The target is a DUF5678 domain-containing protein from Chloroflexota.

Target sequence: MMMNRNLVLYEEFVKYLIEQPALAESIPNGATLVFLPEDDPELYAANLELIEQARHDHAQVAAIRVKELVPPTRSRLIEPRLEPLAT

Starting minibinder sequence: SALVDFYRRVKRYARSQRIPAEIGLEILGSLSGSTPRANIVVRFVPRPPNGEDPAEGATEEDYRPVRFPLIVPKREARELIRAIEEDAAQ

Here is the predicted structure of the unmutated complex.
């Protein structure tokens, strides 16, 4: 289920923010975070729809591209990057 | 449910790191009606670790919530609401 795969990414991102709080300063305040996992093309495509839904609802969207989700350690995200979105 | 399990794991992790974090739920639309799924947003508000002066003197910028959008079965959204309410009552 796509929900479960997103929940894993969300949990890992929370761990990353707690470990690296400076990242929060680069995220627009109150942003809706949508992940674009390059190692999961099916979820990537589904999450493009989440971006469209969030924009339809007038949310401030921050897209985070994830190259891969590594095996469990403390944080599994490798160099998450904020994607600039066209306005 | 997977959604409630996620909520509990994130709360437990934040607590283990001594972060006074707030987790909220926002429903986009209605949980009533015949459609089986709801658009929701889970809101996470991280704060600096306890025991430091910046946690006491934190500015508005230090309470920058992030929002996690999901499309979930309405049953799971209701279960999460109940879990949040139970935790608030304790």
């Amino acid at each position: 289920m796509m929900m479960n795969r997103n929940l894993v990414l969300y949990e890992e991102f929370v761990k990353y923010l707690i470990e690296q709080p400076a990242l929060a300063e680069s995220i627009p305040n109150g942003a809706t975070l949508v992940f674009l996992p390059e190692d999961d093309p099916e979820l990537y495509a589904a999450n493009l729809e989440l971006i469209e839904q969030a924009r339809h609802d007038h949310a401030q969207v921050a897209a985070i591209r994830v190259k891969e989700l590594v095996p469990p350690t403390r944080s599994r995200l490798i160099e998450p990057r904020l994607e600039p979105l066209a306005t | 449910s997977a959604l409630v399990d996620f909520y509990r794991r994130v709360k437990r992790y934040a607590r283990s790191q001594r972060i006074p974090a707030e987790i909220g739920l926002e429903i986009l639309g209605s949980l009533s009606g015949s459609t089986p799924r709801a658009n929701i947003v889970v809101r996470f508000v991280p704060r600096p670790p306890n025991g430091e002066d910046p946690a006491e003197g934190a500015t508005e910028e230090d309470y920058r919530p992030v929002r996690f959008p999901l499309i979930v079965p309405k049953r799971e959204a209701r279960e999460l609401i109940r879990a949040i309410e139970e935790d608030a009552a304790q």

All structures and binding changes here are computed predictions, not laboratory measurements.

## Variant 1

Does changing the binder's Y to D at position 13 and R to Q at 64 compromise recognition of the target? Yes, predicted recognition suffers greatly, and no reliable complex emerges. Y13, on the first helix, lay against target K15 and I18, while R64, on the third strand, hydrogen-bonded to the backbone of target A24 and I27. Both replacements are shorter and may fail to reach.

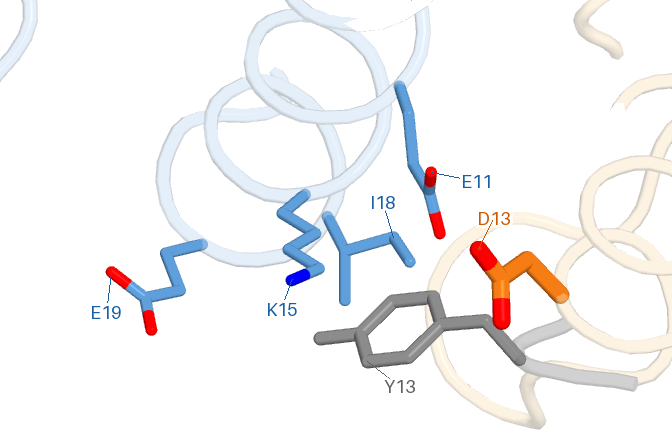
Y to D at position 13 near target K15 and I18, with the old side chain gray, the new one orange and target residues blue. Dashes in these pictures mark polar contacts in a single prediction; some don't hold up in repeat predictions, and the text doesn't count them.

## Variant 2

What happens to binding with F to R at position 44 and P to E at 69? Predicted binding decreases. On the second strand, F44 touched target V14, whereas R44 reaches target L17 and P21. E69 pairs with the backbone of target A31 and L33, as binder R67 did before. The pose shifts, apparently into a less favorable strand alignment.

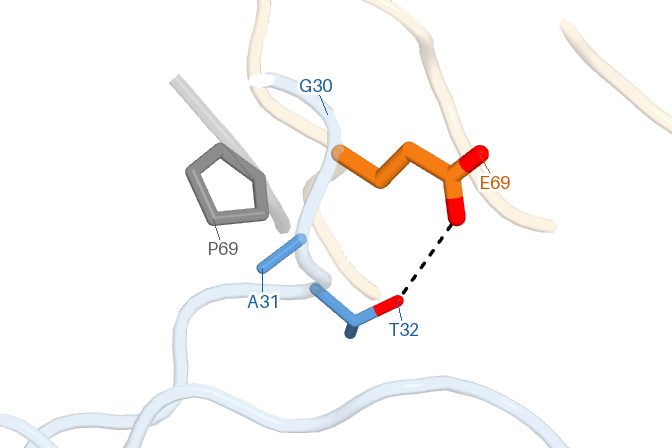
P to E at position 69 near target G30, A31 and T32, with the old binder laid onto the new pose.

## Variant 3

Are R to Y at position 37 and F to L at 68 harmful or helpful to the complex? Very harmful in the prediction, which finds no dependable pose. R37 had no steady contact, but F68, on the third strand, nestled among target Y10, F13, V14 and L33. Leucine may fit that hydrophobic patch poorly, though it is not tested alone.

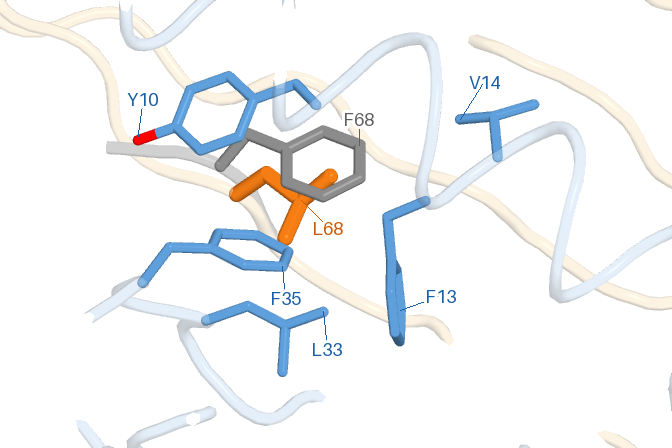
F to L at position 68, laid onto the earlier pose, with target Y10, F13, V14 and L33.

## Variant 4

Do V to I at position 66 and E to D at 76 compromise recognition? Yes, the predicted loss is large. I66 keeps valine's contacts with target L17 and L33, and position 76, on the second helix, still only grazes target M3. Binder R67 slips off target G30, but so small a change hardly explains the result.

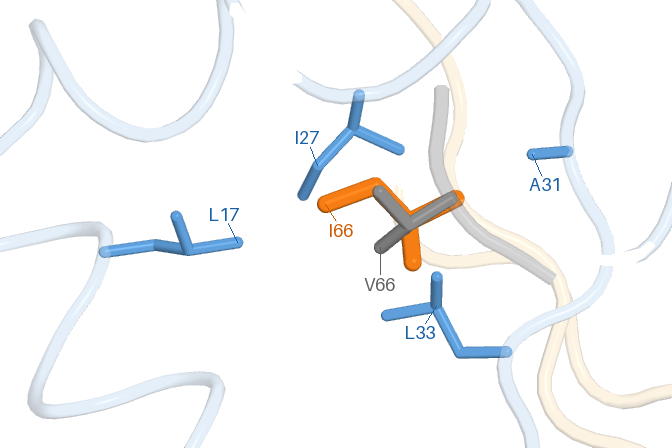
V to I at position 66 beside target L17 and L33.

## Variant 5

How does binding respond to R to S at position 64 and F to Y at 68? Computed binding drops steeply. Serine loses arginine's backbone hydrogen bonds, and Y68 loses target F13, perhaps because its hydroxyl suits the nonpolar patch poorly. Binder R67 also gives up its hydrogen bond to target T32.

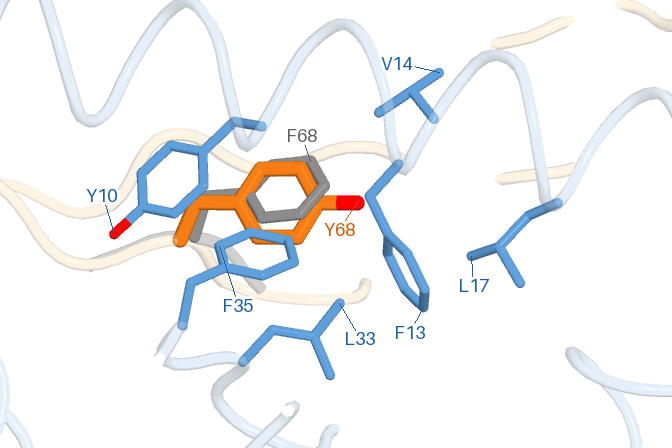
F to Y at position 68 among target Y10, F13, V14 and L33.

## Variant 6

Do D to E at position 5, V to F at 66 and E to D at 76 harm or help? They are predicted to do great harm. Positions 5 and 76 have little or no target contact, before or after. F66 adds target I27, but binder F68 loses target F13, suggesting that the neighboring rings crowd each other.

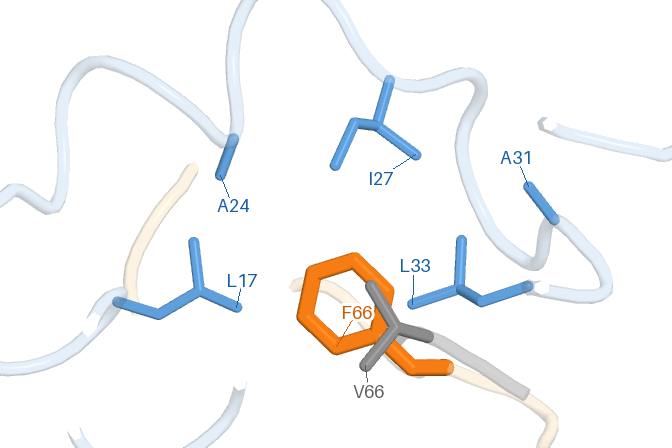
V to F at position 66 near target L17, I27 and L33.

## Variant 7

Is recognition compromised by L to F at position 3, I to A at 19 and R to E at 64? Yes, severely, according to the prediction. F3 gains a firmer contact with target L7, but the small A19, in a loop, almost loses target I18. E64 rests against target N29, and its carboxylate cannot donate the hydrogen bonds that arginine did.

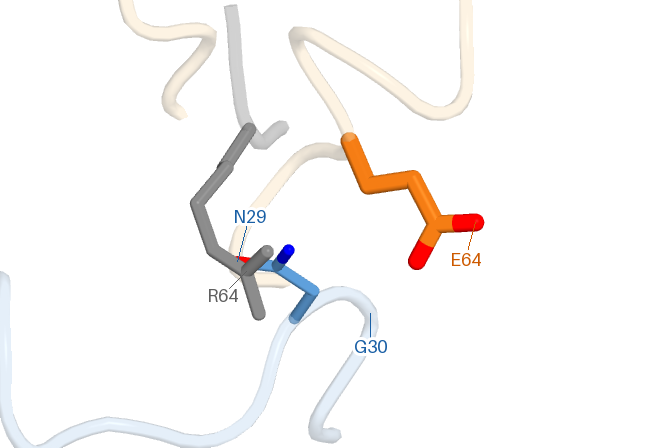
R to E at position 64 near target N29 and G30, with the old binder laid onto the new pose.

## Variant 8

What do F to P at position 6, V to E at 66 and F to Y at 68 do to binding? Predicted binding falls sharply, with no trustworthy pose. F6 covered target L7, Y10 and E11; proline removes that ring and may disturb the first helix. E66 would bring a charge to the hydrophobic target L17 and L33, and Y68 adds polarity nearby.

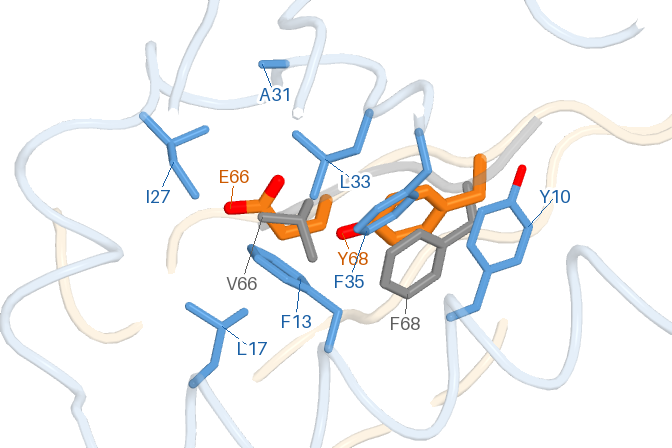
F to Y at position 68 and V to E at 66, laid onto the earlier pose, with target Y10, F13, L17 and L33.

## Variant 9

Are V to F at position 10 and R to F at 67 harmful or helpful? Very harmful in the model, which cannot place the binder with confidence. V10 sat against target E11 and V14, where a ring may be too bulky. R67 paired with the target's strand and hydrogen-bonded to its T32, and phenylalanine has no polar group to offer there.

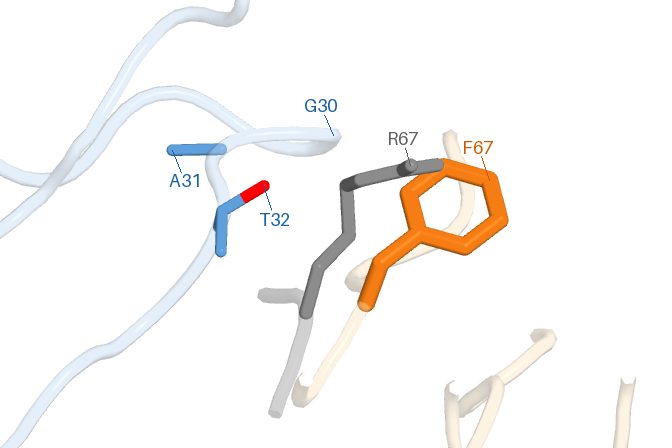
R to F at position 67 beside target G30, A31 and T32.

## Variant 10

Do S to D at position 34 and F to G at 68 compromise recognition? No, predicted recognition improves, and this becomes the working design. Loop position 34 has no steady contact either way. Glycine gives up the ring's hydrophobic contacts, but the backbones of binder G68 and I40 now hydrogen-bond to target Y10. Removing the side chain may make room for that tyrosine, although D34 could also contribute.

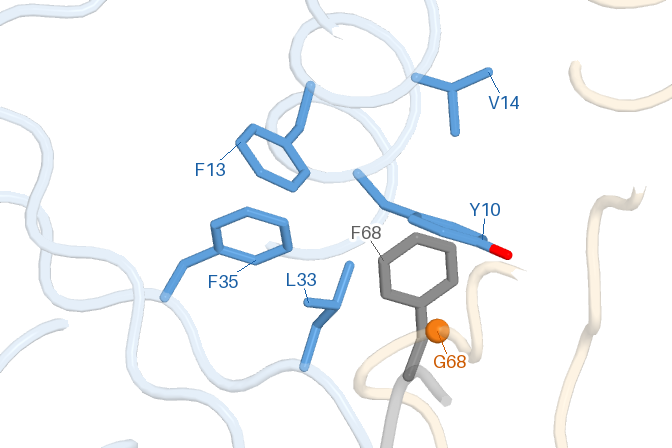
F to G at position 68 with target Y10, F13, V14 and L33.

## Variant 11

What happens to binding after F to L at position 6 and S to M at 32? Modelled binding decreases greatly. Loop position 32 stays clear of the target. L6 only brushes target L7 and leaves its Y10 and E11, and the hydrogen bonds from binder I40 and G68 to target Y10 disappear. The ring probably helped hold that arrangement together.

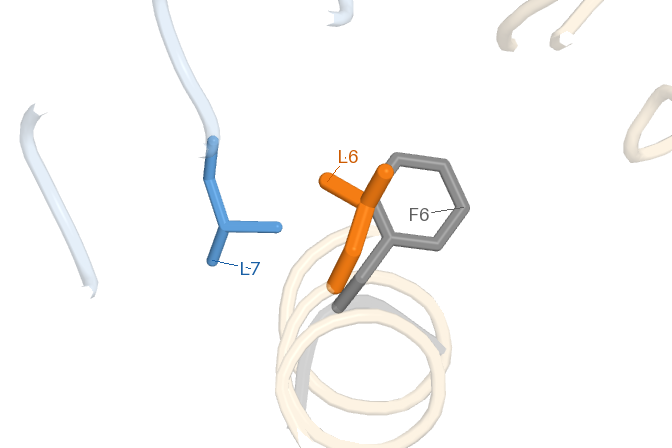
F to L at position 6 near target L7, with the old binder laid onto the new pose.

## Variant 12

Are P to Q at position 65 and V to I at 66 harmful or helpful? Helpful, by prediction, and both enter the working design. P65 merely touched target N29, whereas Q65, which has the backbone NH that proline lacks, hydrogen-bonds to target N29 and G30. I66 trades hydrophobic contact with target L17 for Y10, and binder R37 gains a salt bridge to target D57. I66 also appeared in the poorly rated variant 4, so any benefit from it seems to depend on context.

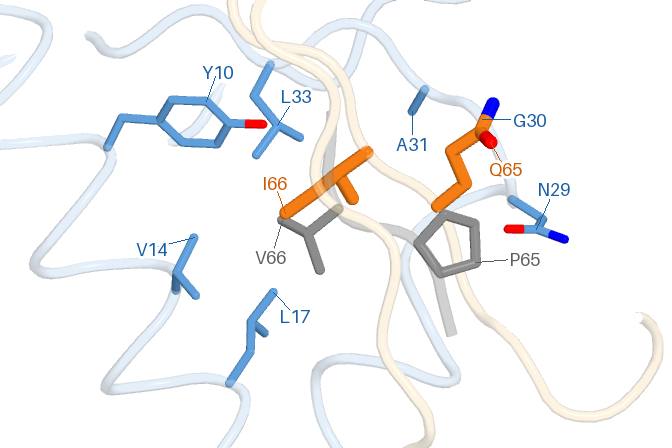
V to I at position 66 and P to Q at 65, with target Y10, N29, G30 and L33.

## Variant 13

Does changing R to D at position 64 and R to K at 67 compromise recognition? Yes, it is predicted to be far poorer. D64 loses the hydrogen bonds to target A24 and I27. K67 keeps the strand pairing but loses the bond to the backbone of target G30. Arginine's long, hydrogen-donating side chain may matter at either site.

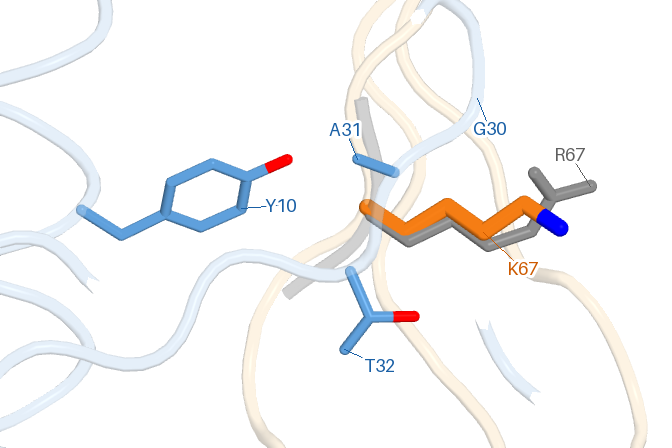
R to K at position 67 near target G30, A31 and T32.

## Variant 14

How does binding change with R to Y at position 37, F to N at 44 and R to I at 67? It is expected to weaken greatly, and no credible pose remains. Y37 cannot form the salt bridge to target D57, N44 is a polar substitute for the ring against target L17, and the I67 side chain cannot hydrogen-bond to target G30. Any of these could be responsible.

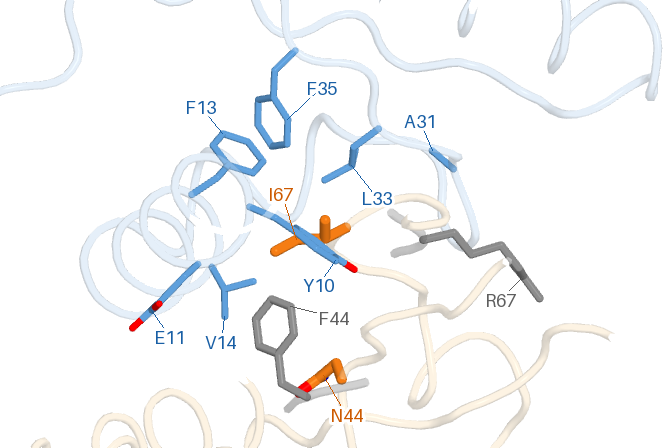
R to I at position 67 and F to N at 44, laid onto the earlier pose, with target Y10, V14, A31 and L33.

## Variant 15

Do R to A at position 37 and F to E at 44 harm or help the complex? The predicted harm is large, leaving the binder's placement uncertain. Alanine removes the charge facing target D57, while glutamate would put one beside the nonpolar target L17. Both plausibly make the surfaces less complementary.

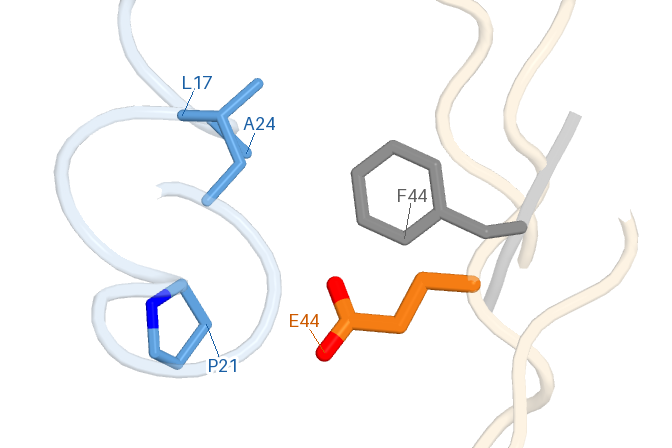
F to E at position 44 near target L17, P21 and A24.

## Variant 16

Do Y to W at position 63 and Q to R at 65 compromise recognition? No, predicted recognition is about the same, and the working design stays as it is. W63 turns a glancing loop contact with target N29 into a backbone hydrogen bond. R65 keeps glutamine's bonds to target N29 and G30, probably because they use the binder's backbone.

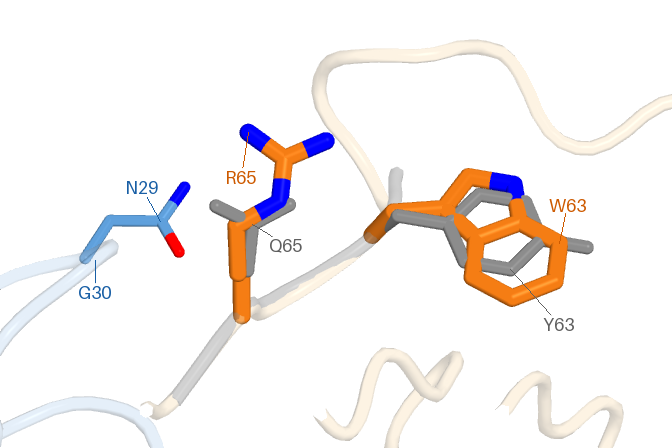
Q to R at position 65 and Y to W at 63 beside target N29 and G30.

## Variant 17

What happens to binding with Y to I at position 13, P to K at 48 and G to F at 68? Predicted binding increases, and all three join the working design. I13 gives up target I18 and E19 but keeps K15 and gains E11. Loop position 48 has no steady contact before or after. The restored F68 replaces a backbone hydrogen bond with a fit among target Y10, F13, V14, L33 and F35. Burying that hydrophobic surface is a plausible gain, but the substitutions are not tested separately.

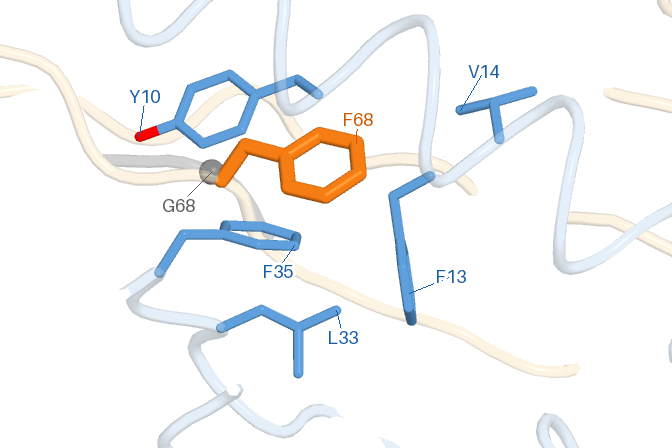
G to F at position 68 among target Y10, F13, V14, L33 and F35.

## Variant 18

Are R to I at position 9 and I to T at 66 harmful or helpful? Very harmful in the prediction, with no convincing complex. Isoleucine cannot keep R9's salt bridge to target E11, and threonine would set a hydroxyl against target L33. Either could account for the loss.

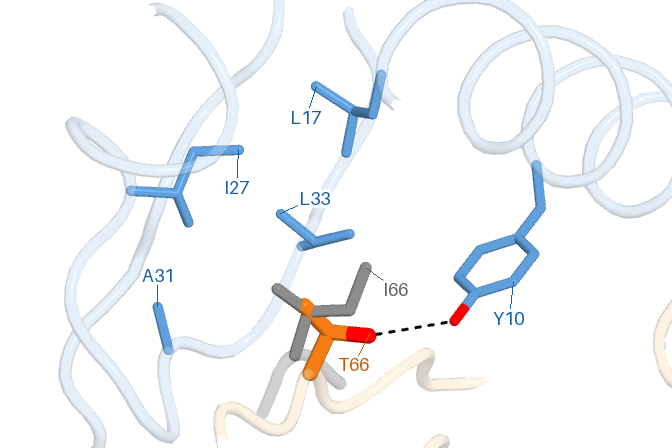
I to T at position 66 near target Y10, L17 and L33.

## What the predictions favor

The best design overall is variant 17, which has a confidently modelled interface and is predicted to bind far better than the start. It carries I13, D34, K48, Q65 and I66, with the original F68 restored.

Final sequence: SALVDFYRRVKRIARSQRIPAEIGLEILGSLSGDTPRANIVVRFVPRKPNGEDPAEGATEEDYRQIRFPLIVPKREARELIRAIEEDAAQ

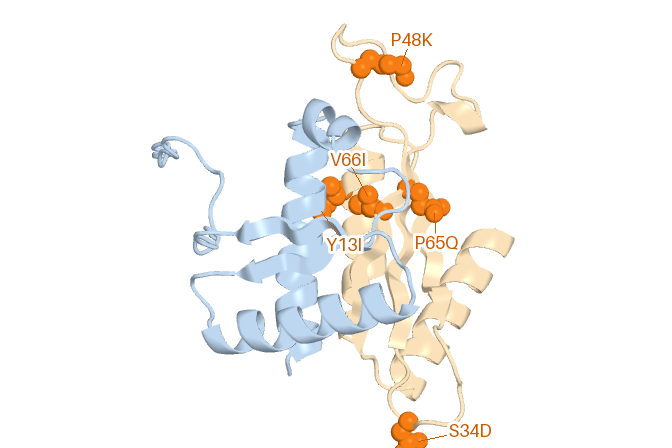
The final complex, with the target pale blue, the binder pale orange and side chains that differ from the start as orange spheres.

Because substitutions came in groups, preferences at single positions are inferences. The predictions favor a binder strand at positions 64 to 69 running along target N29 to L33, with a backbone NH available at 65 and a modest hydrophobic side chain at 66. Phenylalanine at 68 fills the patch around target Y10, F13, V14, L33 and F35. Glycine can serve there through different contacts, while variants with leucine or tyrosine fare badly.

On the first helix, the favored arrangement has an aromatic ring at 6, a positive charge at 9 facing target E11, and hydrophobic side chains at 10 and 13. Arginines at 64 and 67 supply hydrogen bonds to the target's backbone, and another at 37 pairs with target D57. Every variant replacing one of these arginines is predicted to bind far worse. Also best avoided are polar or charged side chains at 44 and 66, and bulky rings at 10 and 66.